# Substitutions in a minibinder against a Vibrio DUF3303 protein

The starting design was a helical minibinder of 72 residues that laid its first and third helices against a DUF3303 domain-containing protein from Vibrio.

Target sequence: MYLLCRNKIMDYQVWRDYFNVNTISYEEAGLMIKSLWHEASSTQSEFNVFCMFKVCDPKKAKSFLNAPELIQQQTKAGVIEKEHHFLDELPHFIRH

Starting design: DSILDLDLDAMSFRDLIRIAYRADTVRELKAYYRALKRLYKRAKAEGEDPRTVRFIRKQKDKWKGIVEYNSN

The predicted pose of the binder on its target:
Amino acid sequence: MYLLCRNKIMDYQVWRDYFNVNTISYEEAGLMIKSLWHEASSTQSEFNVFCMFKVCDPKKAKSFLNAPELIQQQTKAGVIEKEHHFLDELPHFIRH
Amino acid sequence: DSILDLDLDAMSFRDLIRIAYRADTVRELKAYYRALKRLYKRAKAEGEDPRTVRFIRKQKDKWKGIVEYNSN
């Protein structure tokens, strides 16, 4: 299971400082960072950051993502909009 | 290094975002939120870019929730 997150942020450096400081909190919630990207059309004043995590503990991850403390920290980091999707792999071989 | 010593009303939206992490005490959170409310009113009155006005409003509303959560 994977988690794909999109965060629209107002300032990359403010958000990156938050993310760097808080990586241990994600790991404790069973979220292992796999990839970090920005949308190619992002500007200095408006970024869409995409994070992909491997989900090692779905119950912990869901509780963590809904915690008021996380929401407040992300708001202080300048996150304007966010979305996330829990993803399962599709079968590789559907036909012969 | 309290944000209460800064002239928050002289700050742009971007400046406010950059210092938001410094707002910690309930008094600081309230001062920051009030500054966002005043910025929102000014941005509307001055005809700022609608996208920017929308983002200010979203942050203002979230900070209202932060103040309410921390005021109990």

All structures here were computed, so every effect on binding is a prediction rather than a measurement.

On binder helix 1, F13 and I17 rested on target M10, while R14 and R18 formed salt bridges with target D11. Binder A20, A23 and W63 gathered around target K76. Along helix 3, binder R54, F55, K58 and K62 met the target strand carrying I80 and E81, and binder I66, Y69 and N70 followed the target helix from P68 to T75.

Each design was made from the best sequence so far, called the parent sequence, and compared with it. Residues below are the binder's unless marked as the target's.

## A20->I

The A20->I design was predicted to be a greatly impaired binder. Alanine had sat against target K76, and the isoleucine variant could not be placed reliably. A branched side chain may have been too bulky for so close an approach. A20 was retained.

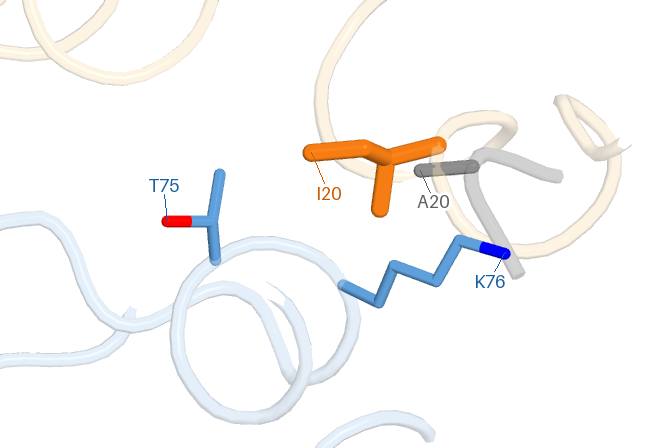
A20->I beside target T75 and K76, with the old side chain in gray, the new one in orange and target residues in blue. Throughout, dashed lines are the polar contacts of just the one model drawn; the description keeps to bonds found in a majority of the models.

## R54->N

Predicted binding after R54->N was worse than that of the parent sequence. Arginine had formed a salt bridge from helix 3 to target E81, which a short, neutral asparagine cannot replace. That loss was the likely cause, although the new arrangement was too uncertain to read. R54 stayed.

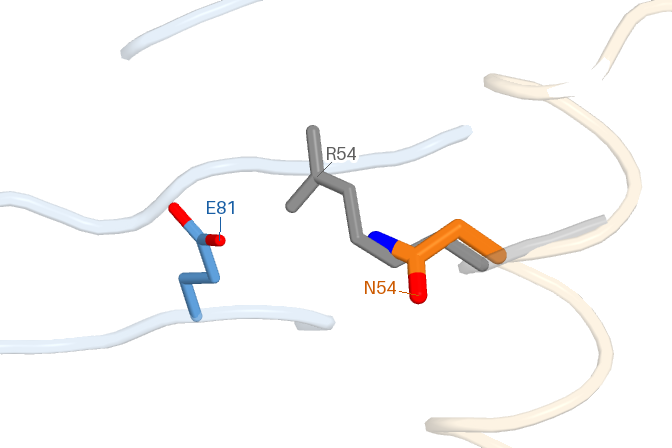
R54->N shown with target E81.

## F55->N

With F55->N, the modelled hold on the target became much tighter. Phenylalanine had lain among target K8, M10, E46 and I80. Asparagine kept the contact with target I80 and added a hydrogen bond to target K8, suggesting that this partly charged patch suited a small amide better than a ring. This design became the parent sequence.

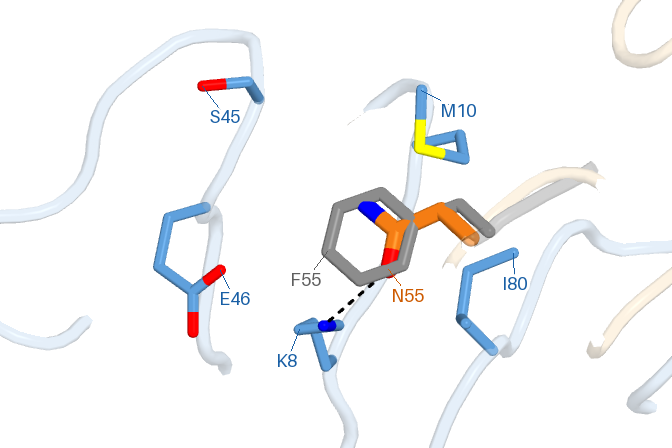
F55->N among target K8, M10, S45, E46 and I80.

## R14->Y + I17->Y

The affinity of the R14->Y + I17->Y design was estimated to be far lower than that of the parent sequence. Y14 replaced a salt bridge to target D11 with a hydrogen bond and packing. Y17 spread beyond isoleucine's partners, target M10 and G78, onto target D11 and I80, and made backbone hydrogen bonds. Meanwhile, Q59 lost its bond to the backbone of target T75. Lost charge pairing or crowding could have outweighed the additions, but neither substitution was tested alone. Both were dropped.

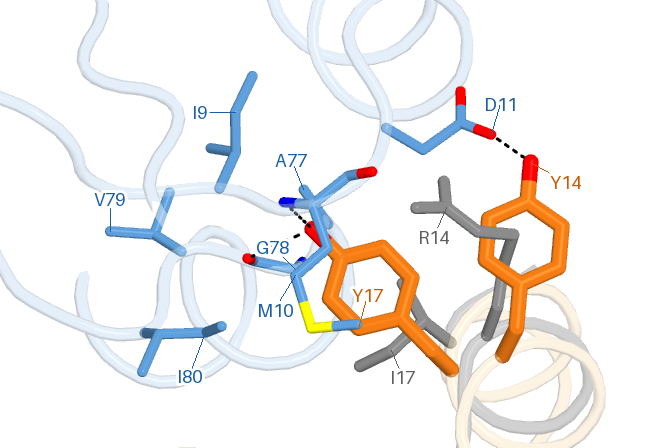
R14->Y + I17->Y with target I9, M10, D11 and A77 through I80.

## L29->H + K62->E

Against the parent sequence, L29->H + K62->E was predicted to give a much poorer binder. Position 29, on helix 2, only grazed target K76 before and after. K62 had leaned on target T75 and hydrogen-bonded to the backbone of target V79 and I80, whereas glutamate merely brushed target I71 and T75. A carboxylate cannot donate to backbone carbonyls, which made E62 the likelier culprit without clearing H29. Neither was kept.

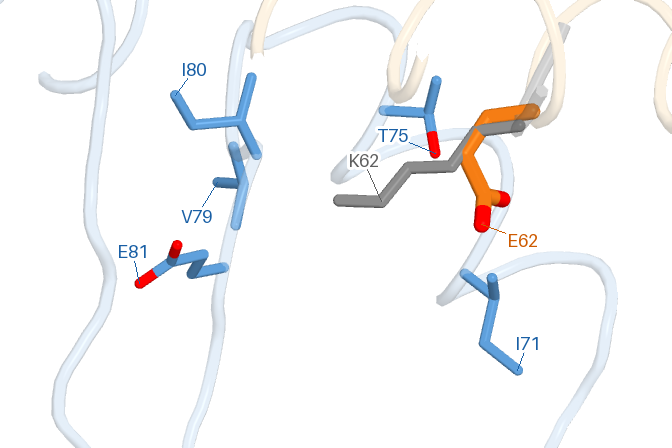
K62->E near target I71, T75, V79, I80 and E81.

## K58->L

The K58->L substitution was computed to stabilize binding. Lysine had paired with target E81, but it also sat near the positive charge of target K8. Leucine gave up the salt bridge and preserved the packing against target I80 and E81. Relief from repulsion, or from partly burying a charge, plausibly mattered more than the ion pair. L58 joined N55 in the parent sequence.

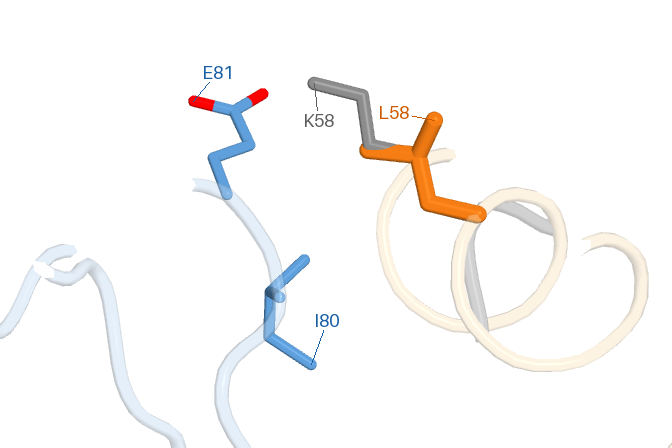
K58->L against target I80 and E81.

## R42->K + K62->N

The R42->K + K62->N design came out as an equivalent binder in the prediction. Neither residue at position 42 on helix 2 engaged the target consistently. N62 retained a hydrogen bond to the backbone of target I80 but lost lysine's packing and its bond to target V79. Elsewhere, N55 gained contact with target M10 and Y69 with target Q72, while R14 released the backbone of target M10. These shifts may have cancelled, and the parent sequence stood.

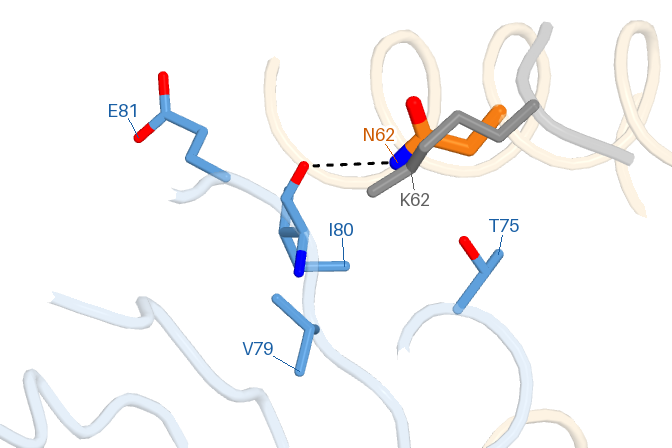
K62->N with target T75, V79, I80 and E81.

## Y21->F + K62->N

Modelled binding after Y21->F + K62->N was better than that of the parent sequence. On helix 1, tyrosine had scarcely reached target K76, whereas phenylalanine settled against target Y18, K76 and A77. N62 again bonded to the backbone of target I80. N55 gained contact with target M10, R14 lost its backbone bond there, and R18 left target V14.

Since K62->N had brought no gain alongside R42->K, F21 was the more probable source, though it was never tried alone. Removing the hydroxyl may have let the ring sit closer. Both substitutions entered the parent sequence.

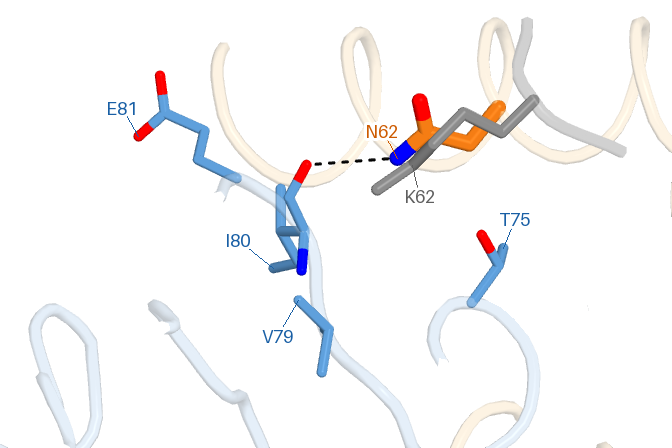
K62->N beside target T75, V79, I80 and E81.

## A20->L

With A20->L, the predicted hold on the target became far looser. As with isoleucine, no dependable arrangement emerged to replace alanine's contact with target K76. Two differently shaped hydrophobic residues faring alike pointed to a lack of room, and alanine stayed.

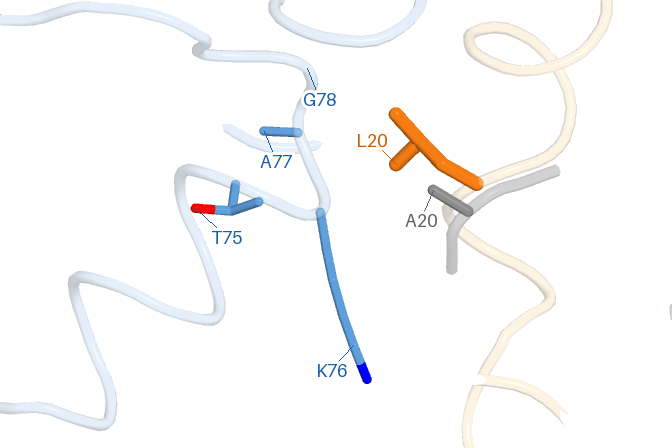
A20->L with target T75, K76, A77 and G78.

## L58->V

The L58->V design's affinity was estimated to be close to that of the parent sequence. Valine still touched target I80 but no longer target E81, and I17 lost contact with target G78. A smaller aliphatic group on target I80 apparently sufficed. L58 was retained.

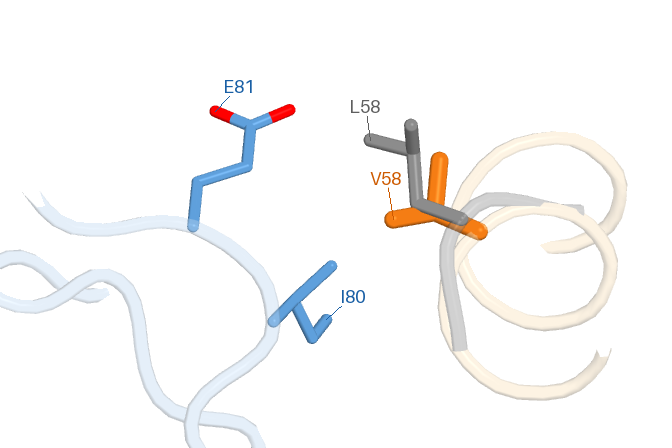
L58->V next to target I80 and E81.

## F13->L

Against the parent sequence, F13->L was predicted to leave binding essentially unchanged. Leucine rested on target M10 just as phenylalanine had, so this contact seemed to need no aromatic ring. F13 remained.

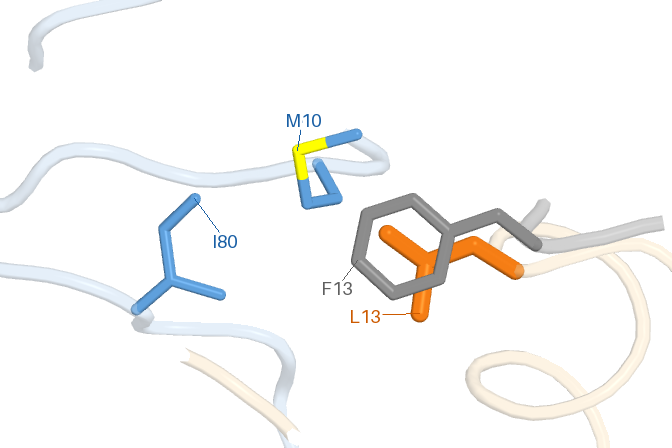
F13->L near target M10 and I80.

## L58->H + N62->Q

Together, L58->H + N62->Q were computed to destabilize binding strongly. Histidine only skimmed target I80 and E81, where leucine had packed. Glutamine lay against target T75 and gave up the bond to the backbone of target I80. R54 also lost its salt bridge to target E81, although R14 regained the backbone of target M10. The grip on the strand appeared to have loosened, but the blame could not be divided. Both were discarded.

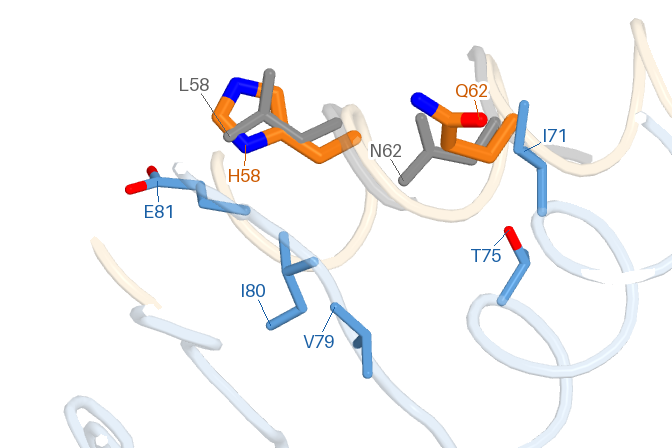
L58->H + N62->Q with target I71, T75, V79, I80 and E81.

## N55->Y

The N55->Y design was predicted to be an impaired binder. Asparagine had hydrogen-bonded to target K8 and the backbone of target S45. Tyrosine exchanged these for a bond to target E46 and packing like the original phenylalanine's, while L58 came off target I80. Again a ring seemed to fit less well than the amide, and N55 was kept.

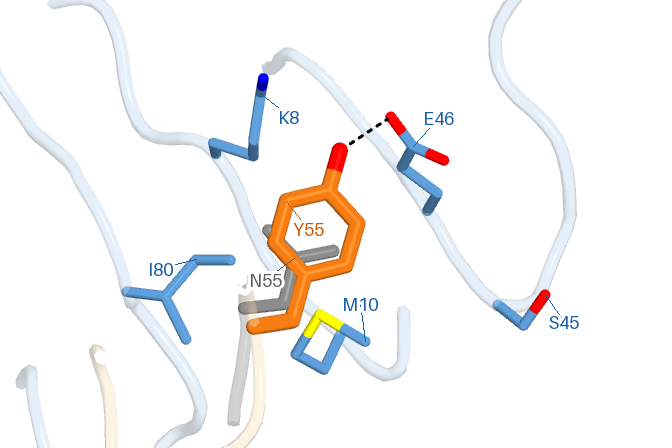
N55->Y among target K8, M10, S45, E46 and I80.

## L29->E

With L29->E, the modelled hold was neither tighter nor looser. Leucine had hardly met target K76; glutamate lay against it and formed a salt bridge, and I66 reached it too. However, N55 lost its contacts with target M10 and S45, and Y69 its hydrogen bond to target E69. Those losses may have offset the ion pair. L29 stayed.

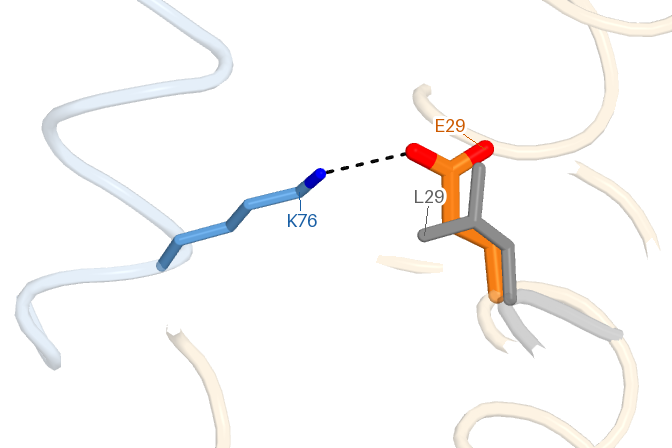
L29->E beside target K76.

## N62->Y

The N62->Y design's estimated affinity was far below that of the parent sequence. Tyrosine kept the backbone bond to target I80 and added packing on target T75 and I80, while Q59 gained a bond to the backbone of target V79. Against that, N55 lost target S45 and L58 lost target E81. The ring may have displaced its neighbours, but the contacts did not explain so large a drop. N62 was retained.

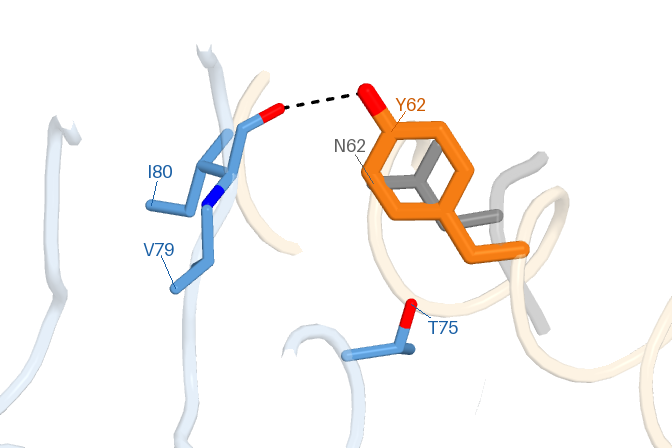
N62->Y with target T75, V79 and I80.

## I17->L

Against the parent sequence, I17->L was predicted to give a poorer binder. Leucine stayed on target M10 but traded target G78 for target D11 and V14. R18 lost its salt bridge to target D11, and Y69 its bond to target E69. Moving the side chain's branch point probably disturbed the fit around target D11. I17 stayed.

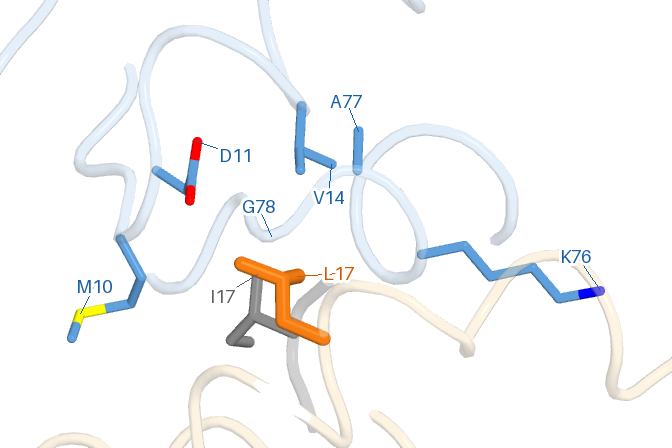
I17->L among target M10, D11, V14, K76, A77 and G78.

## The final design

The best design carried Y21->F + F55->N + K58->L + K62->N. It was predicted to bind far better than the starting design, and its interface was modelled with confidence.

Final sequence: DSILDLDLDAMSFRDLIRIAFRADTVRELKAYYRALKRLYKRAKAEGEDPRTVRNIRLQKDNWKGIVEYNSN

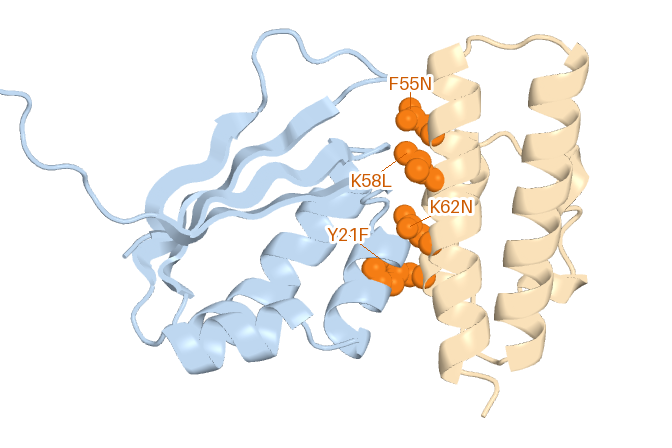
The whole final complex, with the target in pale blue, the binder in pale orange and side chains that differ from the start as orange spheres.

## What this target wants from a binder

On helix 1, the predictions favored closely fitted nonpolar side chains: phenylalanine or leucine at 13 and isoleucine at 17 on target M10, a small alanine at 20 against target K76, and probably phenylalanine at 21 by target Y18 and A77.

On helix 3, they favored arginine at 54 for target E81, a small amide at 55 for target K8, and leucine or valine at 58 over target I80. Position 62 appeared to suit asparagine or lysine, both able to donate to the target's backbone. R18, A23, Q59, W63, I66, Y69 and N70 also lined the final interface, but were never varied.

The predictions argued against larger residues at 20, rings at 55 or 62, leucine at 17 and removing the charge at 54. Tyrosines at 14 and 17, histidine at 58, and glutamate or glutamine at 62 were also suspect, though tested only in pairs. Added contacts did not reliably improve predicted binding when others were lost nearby, so the favored side chains were generally those that fitted their own site and left their neighbours seated.